# Editing an antibody Fv against a Helicobacter DUF493 protein

The starting design is an antibody Fv modelled against a helix, a loop and a strand of a DUF493 domain-containing protein from Helicobacter. Nothing here is measured; all structures and effects are predicted.

Target: MENKNEIQYPCSWHYRIIGNSKNELIEAAFEIIEKEFIHTLGKESSGGKYHSINLEIDVETKEERDKIFADLQKDSRIKFVL

Starting design: VH: EVQLVESGGGLVQPGGSLRLSCAASGFTFSNRAMNWVRQAPGKGLEWVGQIRSKAKGYTTHYAESVKGRFTISRDDSKNSLYLQMNSLKTEDTAVYYCARGVDSDTGLIQYWGQGTTVTVSS VL: DIVMTQTPLSLSVTPGQPASISCKSSQSLVNSYGQNLLNWVLQKPGQSPQRLIYEADLRASGVPDRFSGSGSGTDFTLKISRVEAEDVGVYYCMQSLGNPTFGQGTKLEIK

Modelled complex:
Amino acid sequence: MENKNEIQYPCSWHYRIIGNSKNELIEAAFEIIEKEFIHTLGKESSGGKYHSINLEIDVETKEERDKIFADLQKDSRIKFVL
Amino acid sequence: EVQLVESGGGLVQPGGSLRLSCAASGFTFSNRAMNWVRQAPGKGLEWVGQIRSKAKGYTTHYAESVKGRFTISRDDSKNSLYLQMNSLKTEDTAVYYCARGVDSDTGLIQYWGQGTTVTVSS
Amino acid sequence: DIVMTQTPLSLSVTPGQPASISCKSSQSLVNSYGQNLLNWVLQKPGQSPQRLIYEADLRASGVPDRFSGSGSGTDFTLKISRVEAEDVGVYYCMQSLGNPTFGQGTKLEIK
């Protein structure tokens, strides 16, 4: 039996990006993600300091999935990627 | 820095043909939908058409006013967008802008070139 | 094609005063994800167009926060809270739900 936790591709993958500005988060996503994706507003931190945007993207390979994560993580407008 | 530089504009008689080019730099050209937008003298903006990325099969869409007369193409190896204009009419007189879009159903147009002028006149 | 109607077509504003531009579409601009695919574009005198607002209310990078967009469905508004001299130009709304179409443009001038 192969590894039962192995992800089958293509699949729908979710990221959560967190930062100080909703507009900048969405702008960064459009600049970084060069294929179709869905973005939805997530929860704010208590006090409203941080904003969260959920991203849903169909990925063809693990390499594509990991590259998107790395590119999101490098952007200075994005404080955290989950 | 994103740069879009149009060329190939000029004076042409009605019924003639002209080919516009757009040289792109500062981004991954092959991943973007590319657009042509025009502006007749003293008038507003009019979208001409679009070509999608390789990932979307290079599909094209055209405004009804140019369908059948204009053909959009791209050469990703040269980072170049083209507009072949045939059977030109005086109403095609305009500044033609090359414009970079997002390759998604949102249809967002993010960056615009400086334009090239086409004049169709007897 | 989706018809976009802007009002007013011309606007003369004293510096420091607000400005408001209306854009109406012939059909709803809401996509299947609930996003309003309405954009605002500015063309300053002698320049190429530049984007201002997308998805009705999202400011593009580098756009000052005195610009704001609002509305949904078929009725949209661009507001400038305090007009500055650099804001002169022609403002276009553009829908991107279908093949893009533009409003007629609104010329903003300083009086």

HC and LC mark the binder's heavy and light chains, numbered sequentially rather than by an antibody scheme. Residues without a chain label belong to the target.

On the helix, LC Y54 lies against I26, E27 and F30, LC R51 pairs with E27, and HC V102 touches F30. The heavy chain faces E34 and E36 in the loop, while LC Y33, LC Q35 and LC E55 meet the strand around I38 and H39.

## Trial 1: HC D103→Y / LC Y54→W

Bearing HC D103→Y / LC Y54→W, the binder is predicted to bind about as strongly as before. The new tyrosine covers I33, E34 and K35, where aspartate only grazed the loop. Tryptophan keeps I26 and F30 but loses a hydrogen bond to E27. Gain and loss may cancel, and neither edit is kept.

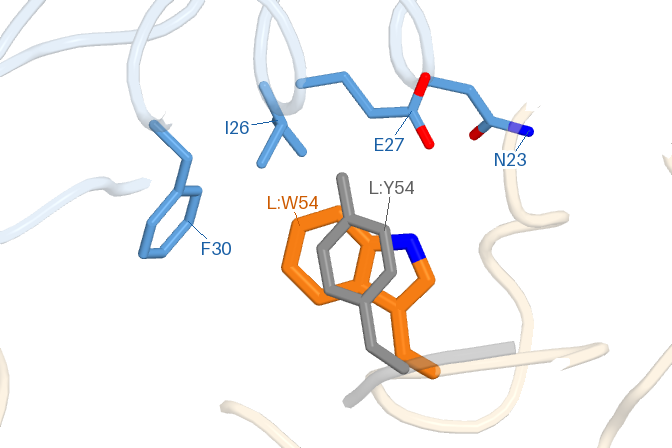
LC Y54→W beside I26, E27 and F30, with the old side chain gray, the new one orange and target residues blue. Dashes in these pictures mark polar contacts in a single prediction; the text counts only contacts that most of the models share.

## Trial 2: HC A55→S / HC D105→N

Should HC A55→S / HC D105→N be adopted, the target is expected to be held far more tightly. HC D105 sat near E36, acid against acid. In a shifted pose, the neutral asparagine rests on I38 and hydrogen-bonds to the H39 backbone. HC position 55 makes no steady contact either way, so relief of repulsion is the likelier cause, though it is not isolated. Both edits carry forward.

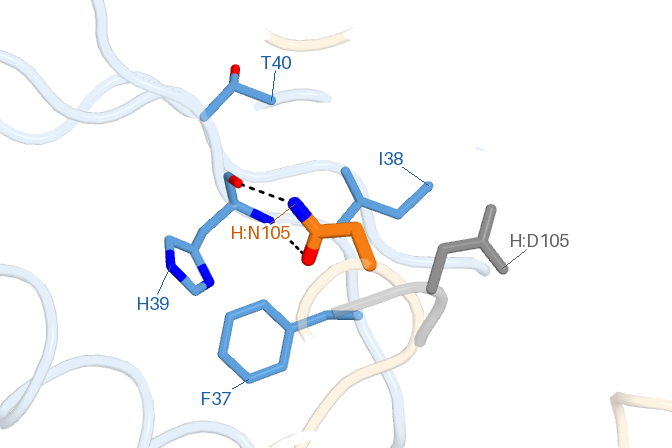
HC D105→N near I38 and H39, with the old binder laid onto the new pose.

## Trial 3: LC Q35→K

The LC Q35→K variant is predicted to lose affinity. Lysine keeps glutamine's hydrogen bond to the H39 backbone and adds packing there, but the pose shifts and heavy-chain contacts around E34 rearrange. The added charge may be poorly accommodated, and glutamine stays.

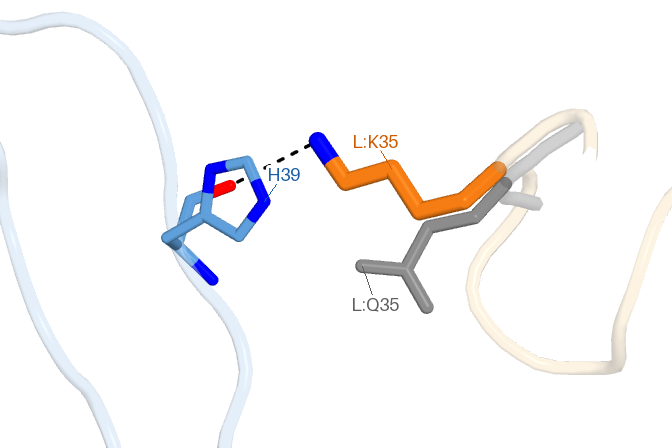
LC Q35→K beside H39, with the old binder laid onto the new pose.

## Trial 4: HC G101→T / HC D103→N

Introducing HC G101→T / HC D103→N increases predicted affinity. The aspartate touched F37 and hydrogen-bonded to H39. Asparagine bonds to the K35 backbone and pairs its own backbone with that of F37, while HC S104 takes over the H39 bond. A neutral amide plausibly suits this acidic loop. The threonine has no steady target contact but could shape CDR-H3, the third heavy-chain binding loop. Both edits are kept.

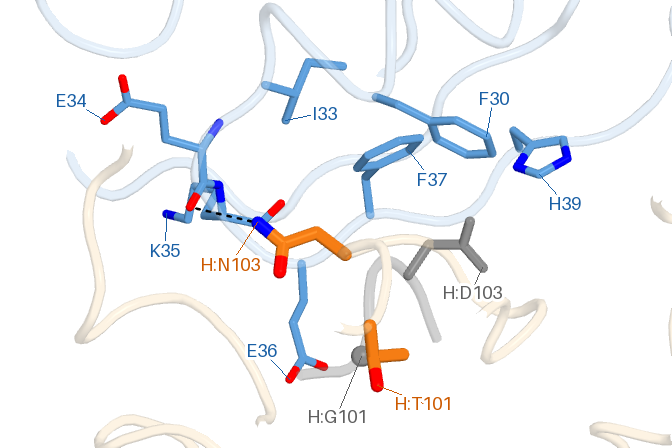
HC G101→T / HC D103→N with K35, F37 and H39.

## Trial 5: HC N105→H / HC T106→V

Set against the best design so far, HC N105→H / HC T106→V is about equal in modelled binding. Histidine preserves the I38 contact and the H39 backbone bond, and valine touches H39 as the similarly shaped threonine did. Each seems to do much the same job, and neither is adopted.

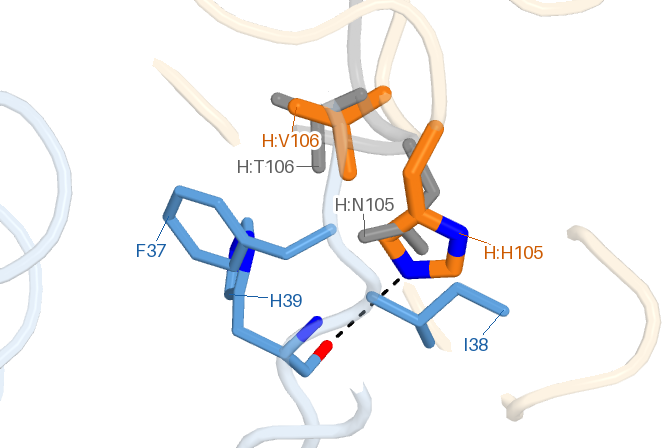
HC N105→H / HC T106→V beside F37, I38 and H39.

## Trial 6: HC S104→V / HC T106→N

For HC S104→V / HC T106→N, the computed binding outlook is likely negative. Valine still touches F30 and F37 but lacks the hydroxyl that let serine bond to H39. Asparagine only brushes H39, where threonine rested against it. Either loss could matter, and the pair is dropped.

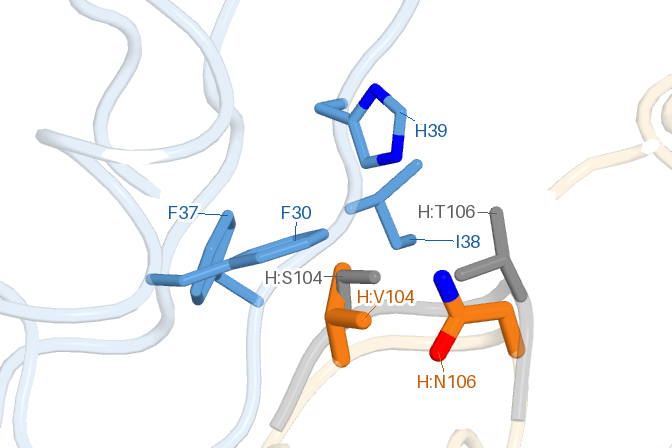
HC S104→V / HC T106→N among F30, F37 and H39.

## Trial 7: LC Y54→W / LC S61→L

With LC Y54→W / LC S61→L, the binder is predicted to bind far less strongly. Tryptophan again gives up the E27 bond and now reaches H39, while leucine engages E27, which serine hardly reached. HC N103 also loses its bonds to K35 and F37. Since trial 1 tolerated this tryptophan, the leucine or the changed surroundings may contribute. Neither edit stays.

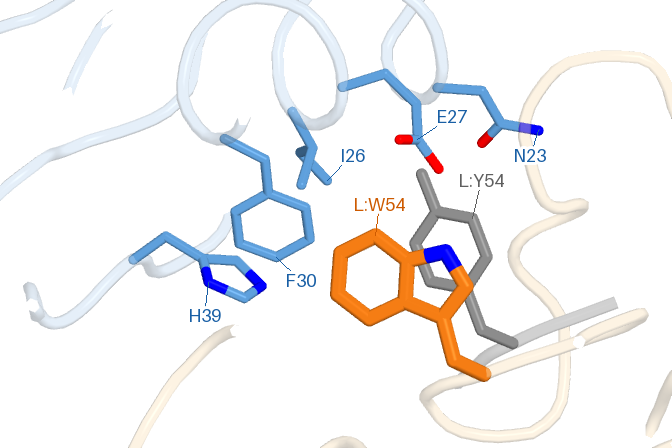
LC Y54→W with I26, E27, F30 and H39.

## Trial 8: LC Q35→K

Should LC Q35→K be added to the trial 4 design, the predicted hold is far weaker. Lysine again keeps the H39 backbone bond and adds packing, but HC R52 loses its salt bridge to E36 and HC N103 lets go of K35. The cost may therefore arise elsewhere in the interface. Glutamine remains.

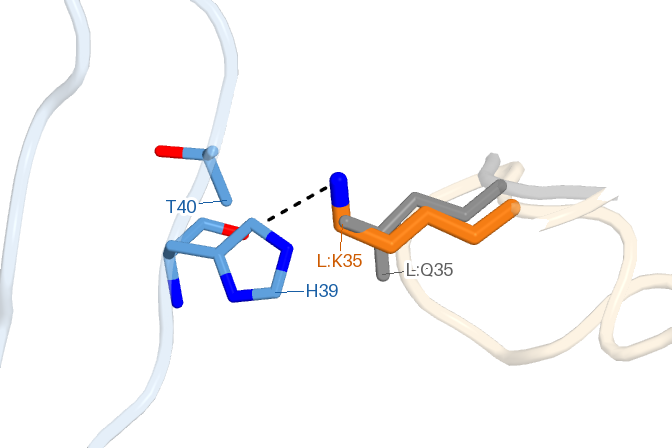
LC Q35→K beside H39 and T40.

## Trial 9: HC S53→Y / HC V102→M

The HC S53→Y / HC V102→M variant is expected to lose affinity. Tyrosine turns a marginal E36 contact into a hydrogen bond, and methionine meets F30 as valine did. However, HC N31 loses E34 and HC K56 stops packing against E36, suggesting that the added bulk displaces neighbours. Both edits are dropped.

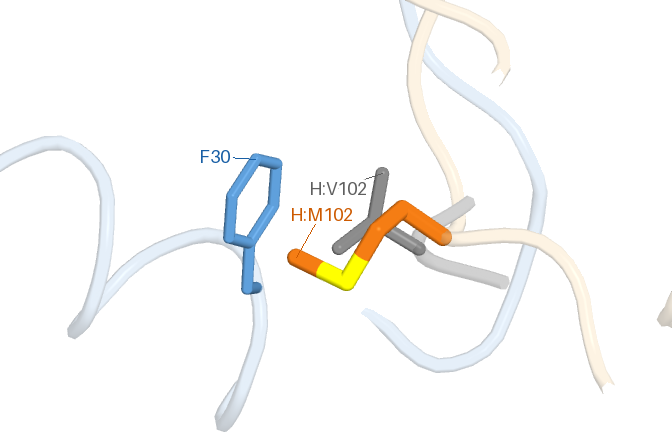
HC V102→M beside F30.

## Trial 10: HC N105→H / HC Q110→E

Introducing HC N105→H / HC Q110→E leaves predicted affinity about unchanged. Histidine again holds I38 and H39, while glutamate retains little of glutamine's contact with F30. Two salt bridges to E36 disappear, perhaps offset by new contacts along I33 to K35. The pair is not kept.

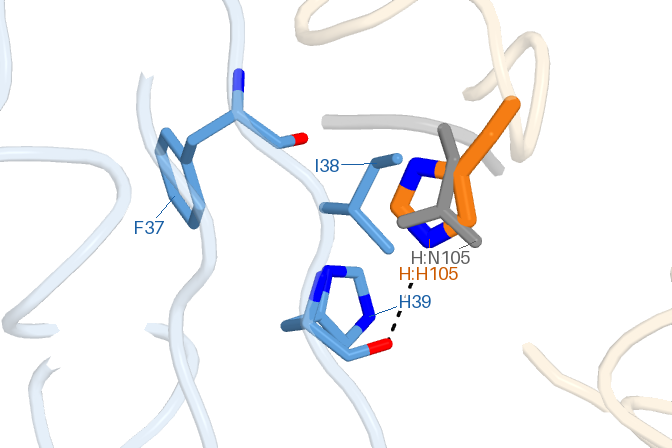
HC N105→H beside F37, I38 and H39.

## Trial 11: HC N103→Y / LC L58→I

Compared with the best design so far, HC N103→Y / LC L58→I shows similar computed binding. Tyrosine spreads along I33 to F37, trades the K35 bond for one to E34, and preserves backbone pairing with F37. Isoleucine adds I26 to leucine's contacts with K22 and N23. The wider contact brings no clear gain, so neither carries forward.

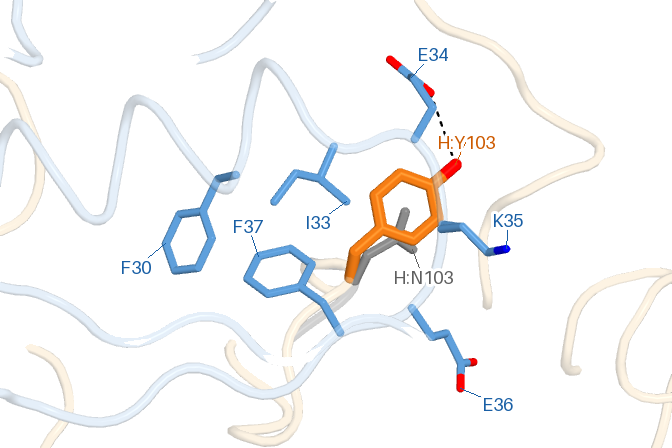
HC N103→Y with F30 and the loop from I33 to F37.

## Trial 12: HC N103→W

The predicted binding outlook for HC N103→W is likely negative. Tryptophan lies along E34 to F37 but loses both the K35 bond and the F37 backbone pairing. Tyrosine kept that pairing, so the larger ring may prevent the backbones from aligning. Asparagine stays.

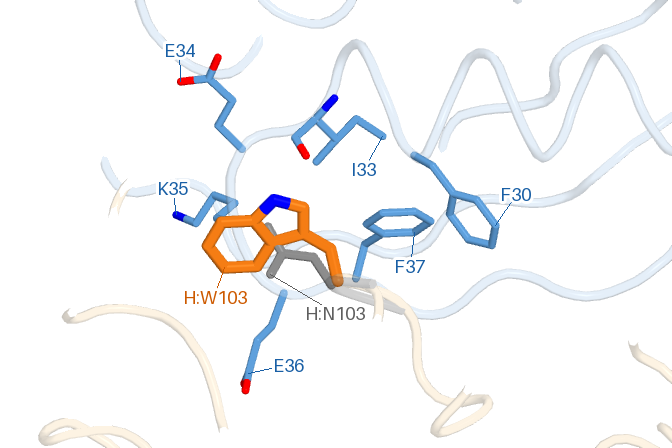
HC N103→W with F30 and the loop from I33 to F37.

## Trial 13: HC L108→Q

Bearing HC L108→Q, the binder is predicted to bind more strongly. Leucine pressed against F30, whereas glutamine scarcely reaches it. Meanwhile, HC N103 exchanges its bond to the K35 backbone for one to the F30 backbone. Glutamine's own contacts do not explain the gain, which may come from CDR-H3 settling differently. The edit is kept.

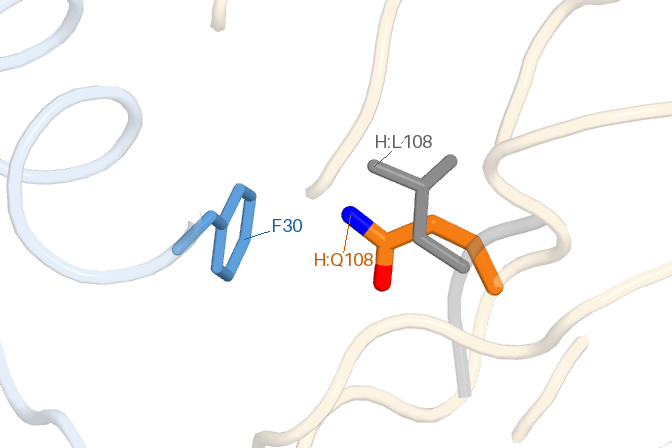
HC L108→Q beside F30.

## Trial 14: HC R52→K / HC N103→K

Should HC R52→K / HC N103→K be adopted, the target is expected to be held more weakly. HC K103 reproduces asparagine's contacts with F30, I33 and F37, but HC K52 loses arginine's salt bridge to E36. Arginine's reach and shape may matter as well as its charge, although the edits are not separated. Both are dropped.

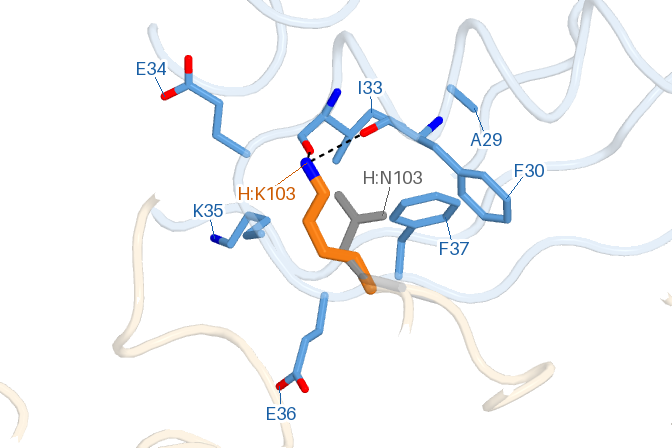
HC N103→K among F30, I33 and F37.

## Trial 15: HC R52→E / LC Y54→N

The HC R52→E / LC Y54→N variant is predicted to lose affinity sharply. Neither new residue steadily contacts the target. Glutamate cannot replace arginine as a partner for E36, and the small asparagine gives up tyrosine's helix packing and E27 bond. Two anchors appear to go at once, and neither edit is kept.

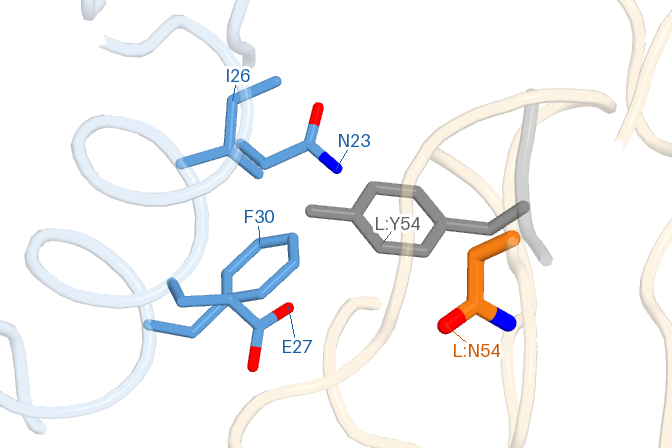
LC Y54→N with I26, E27 and F30.

## Trial 16: HC T28→S

Introducing HC T28→S leaves modelled affinity about the same. Threonine hydrogen-bonded to E34, while serine only skims it, suggesting that this bond contributes little. Threonine stays.

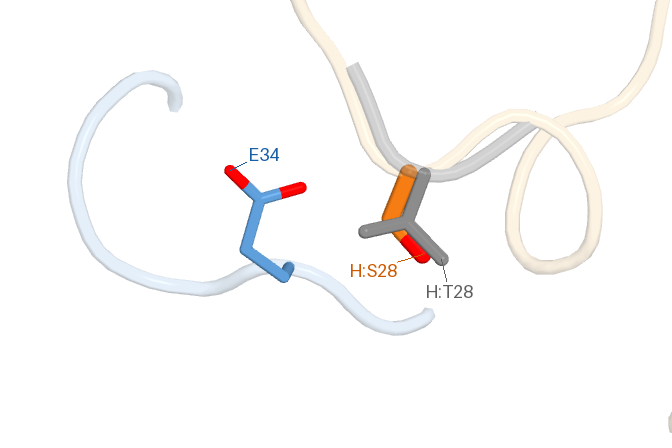
HC T28→S beside E34.

## What this target wants from a binder

The overall best design comes from trial 13 and carries HC A55→S / HC G101→T / HC D103→N / HC D105→N / HC L108→Q. It is predicted to bind far better than the start, with a confidently modelled interface.

Final design: VH: EVQLVESGGGLVQPGGSLRLSCAASGFTFSNRAMNWVRQAPGKGLEWVGQIRSKSKGYTTHYAESVKGRFTISRDDSKNSLYLQMNSLKTEDTAVYYCARTVNSNTGQIQYWGQGTTVTVSS VL: DIVMTQTPLSLSVTPGQPASISCKSSQSLVNSYGQNLLNWVLQKPGQSPQRLIYEADLRASGVPDRFSGSGSGTDFTLKISRVEAEDVGVYYCMQSLGNPTFGQGTKLEIK

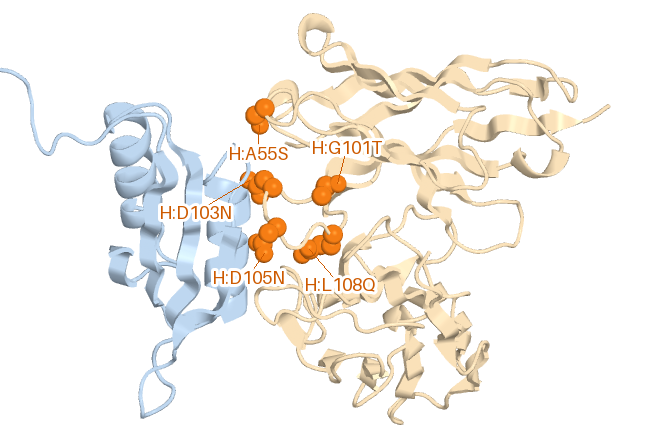
The final complex, with the target pale blue, the binder pale orange and side chains that differ from the start as orange spheres.

The predictions favor a neutral, polar CDR-H3 that follows the target's backbone. Asparagines at HC 103 and HC 105 both pair backbone to backbone with F37, while the small hydroxyl residues HC S104 and HC T106 meet H39. In paired edits, tyrosine at HC 103 and histidine at HC 105 appear tolerated. At HC 108, glutamine is favored over leucine.

Around this core, they favor keeping the compact HC V102 on F30, the ring and hydroxyl of LC Y54 on the helix, and neutral LC Q35 at H39. The arginines HC R52 and LC R51 supply charge partners for E36 and E27.

They disfavor lysine at LC 35, tryptophan at HC 103 and, judging from paired edits, acids facing the loop around E36. Extra bulk is best avoided where it displaces existing hydrogen bonds.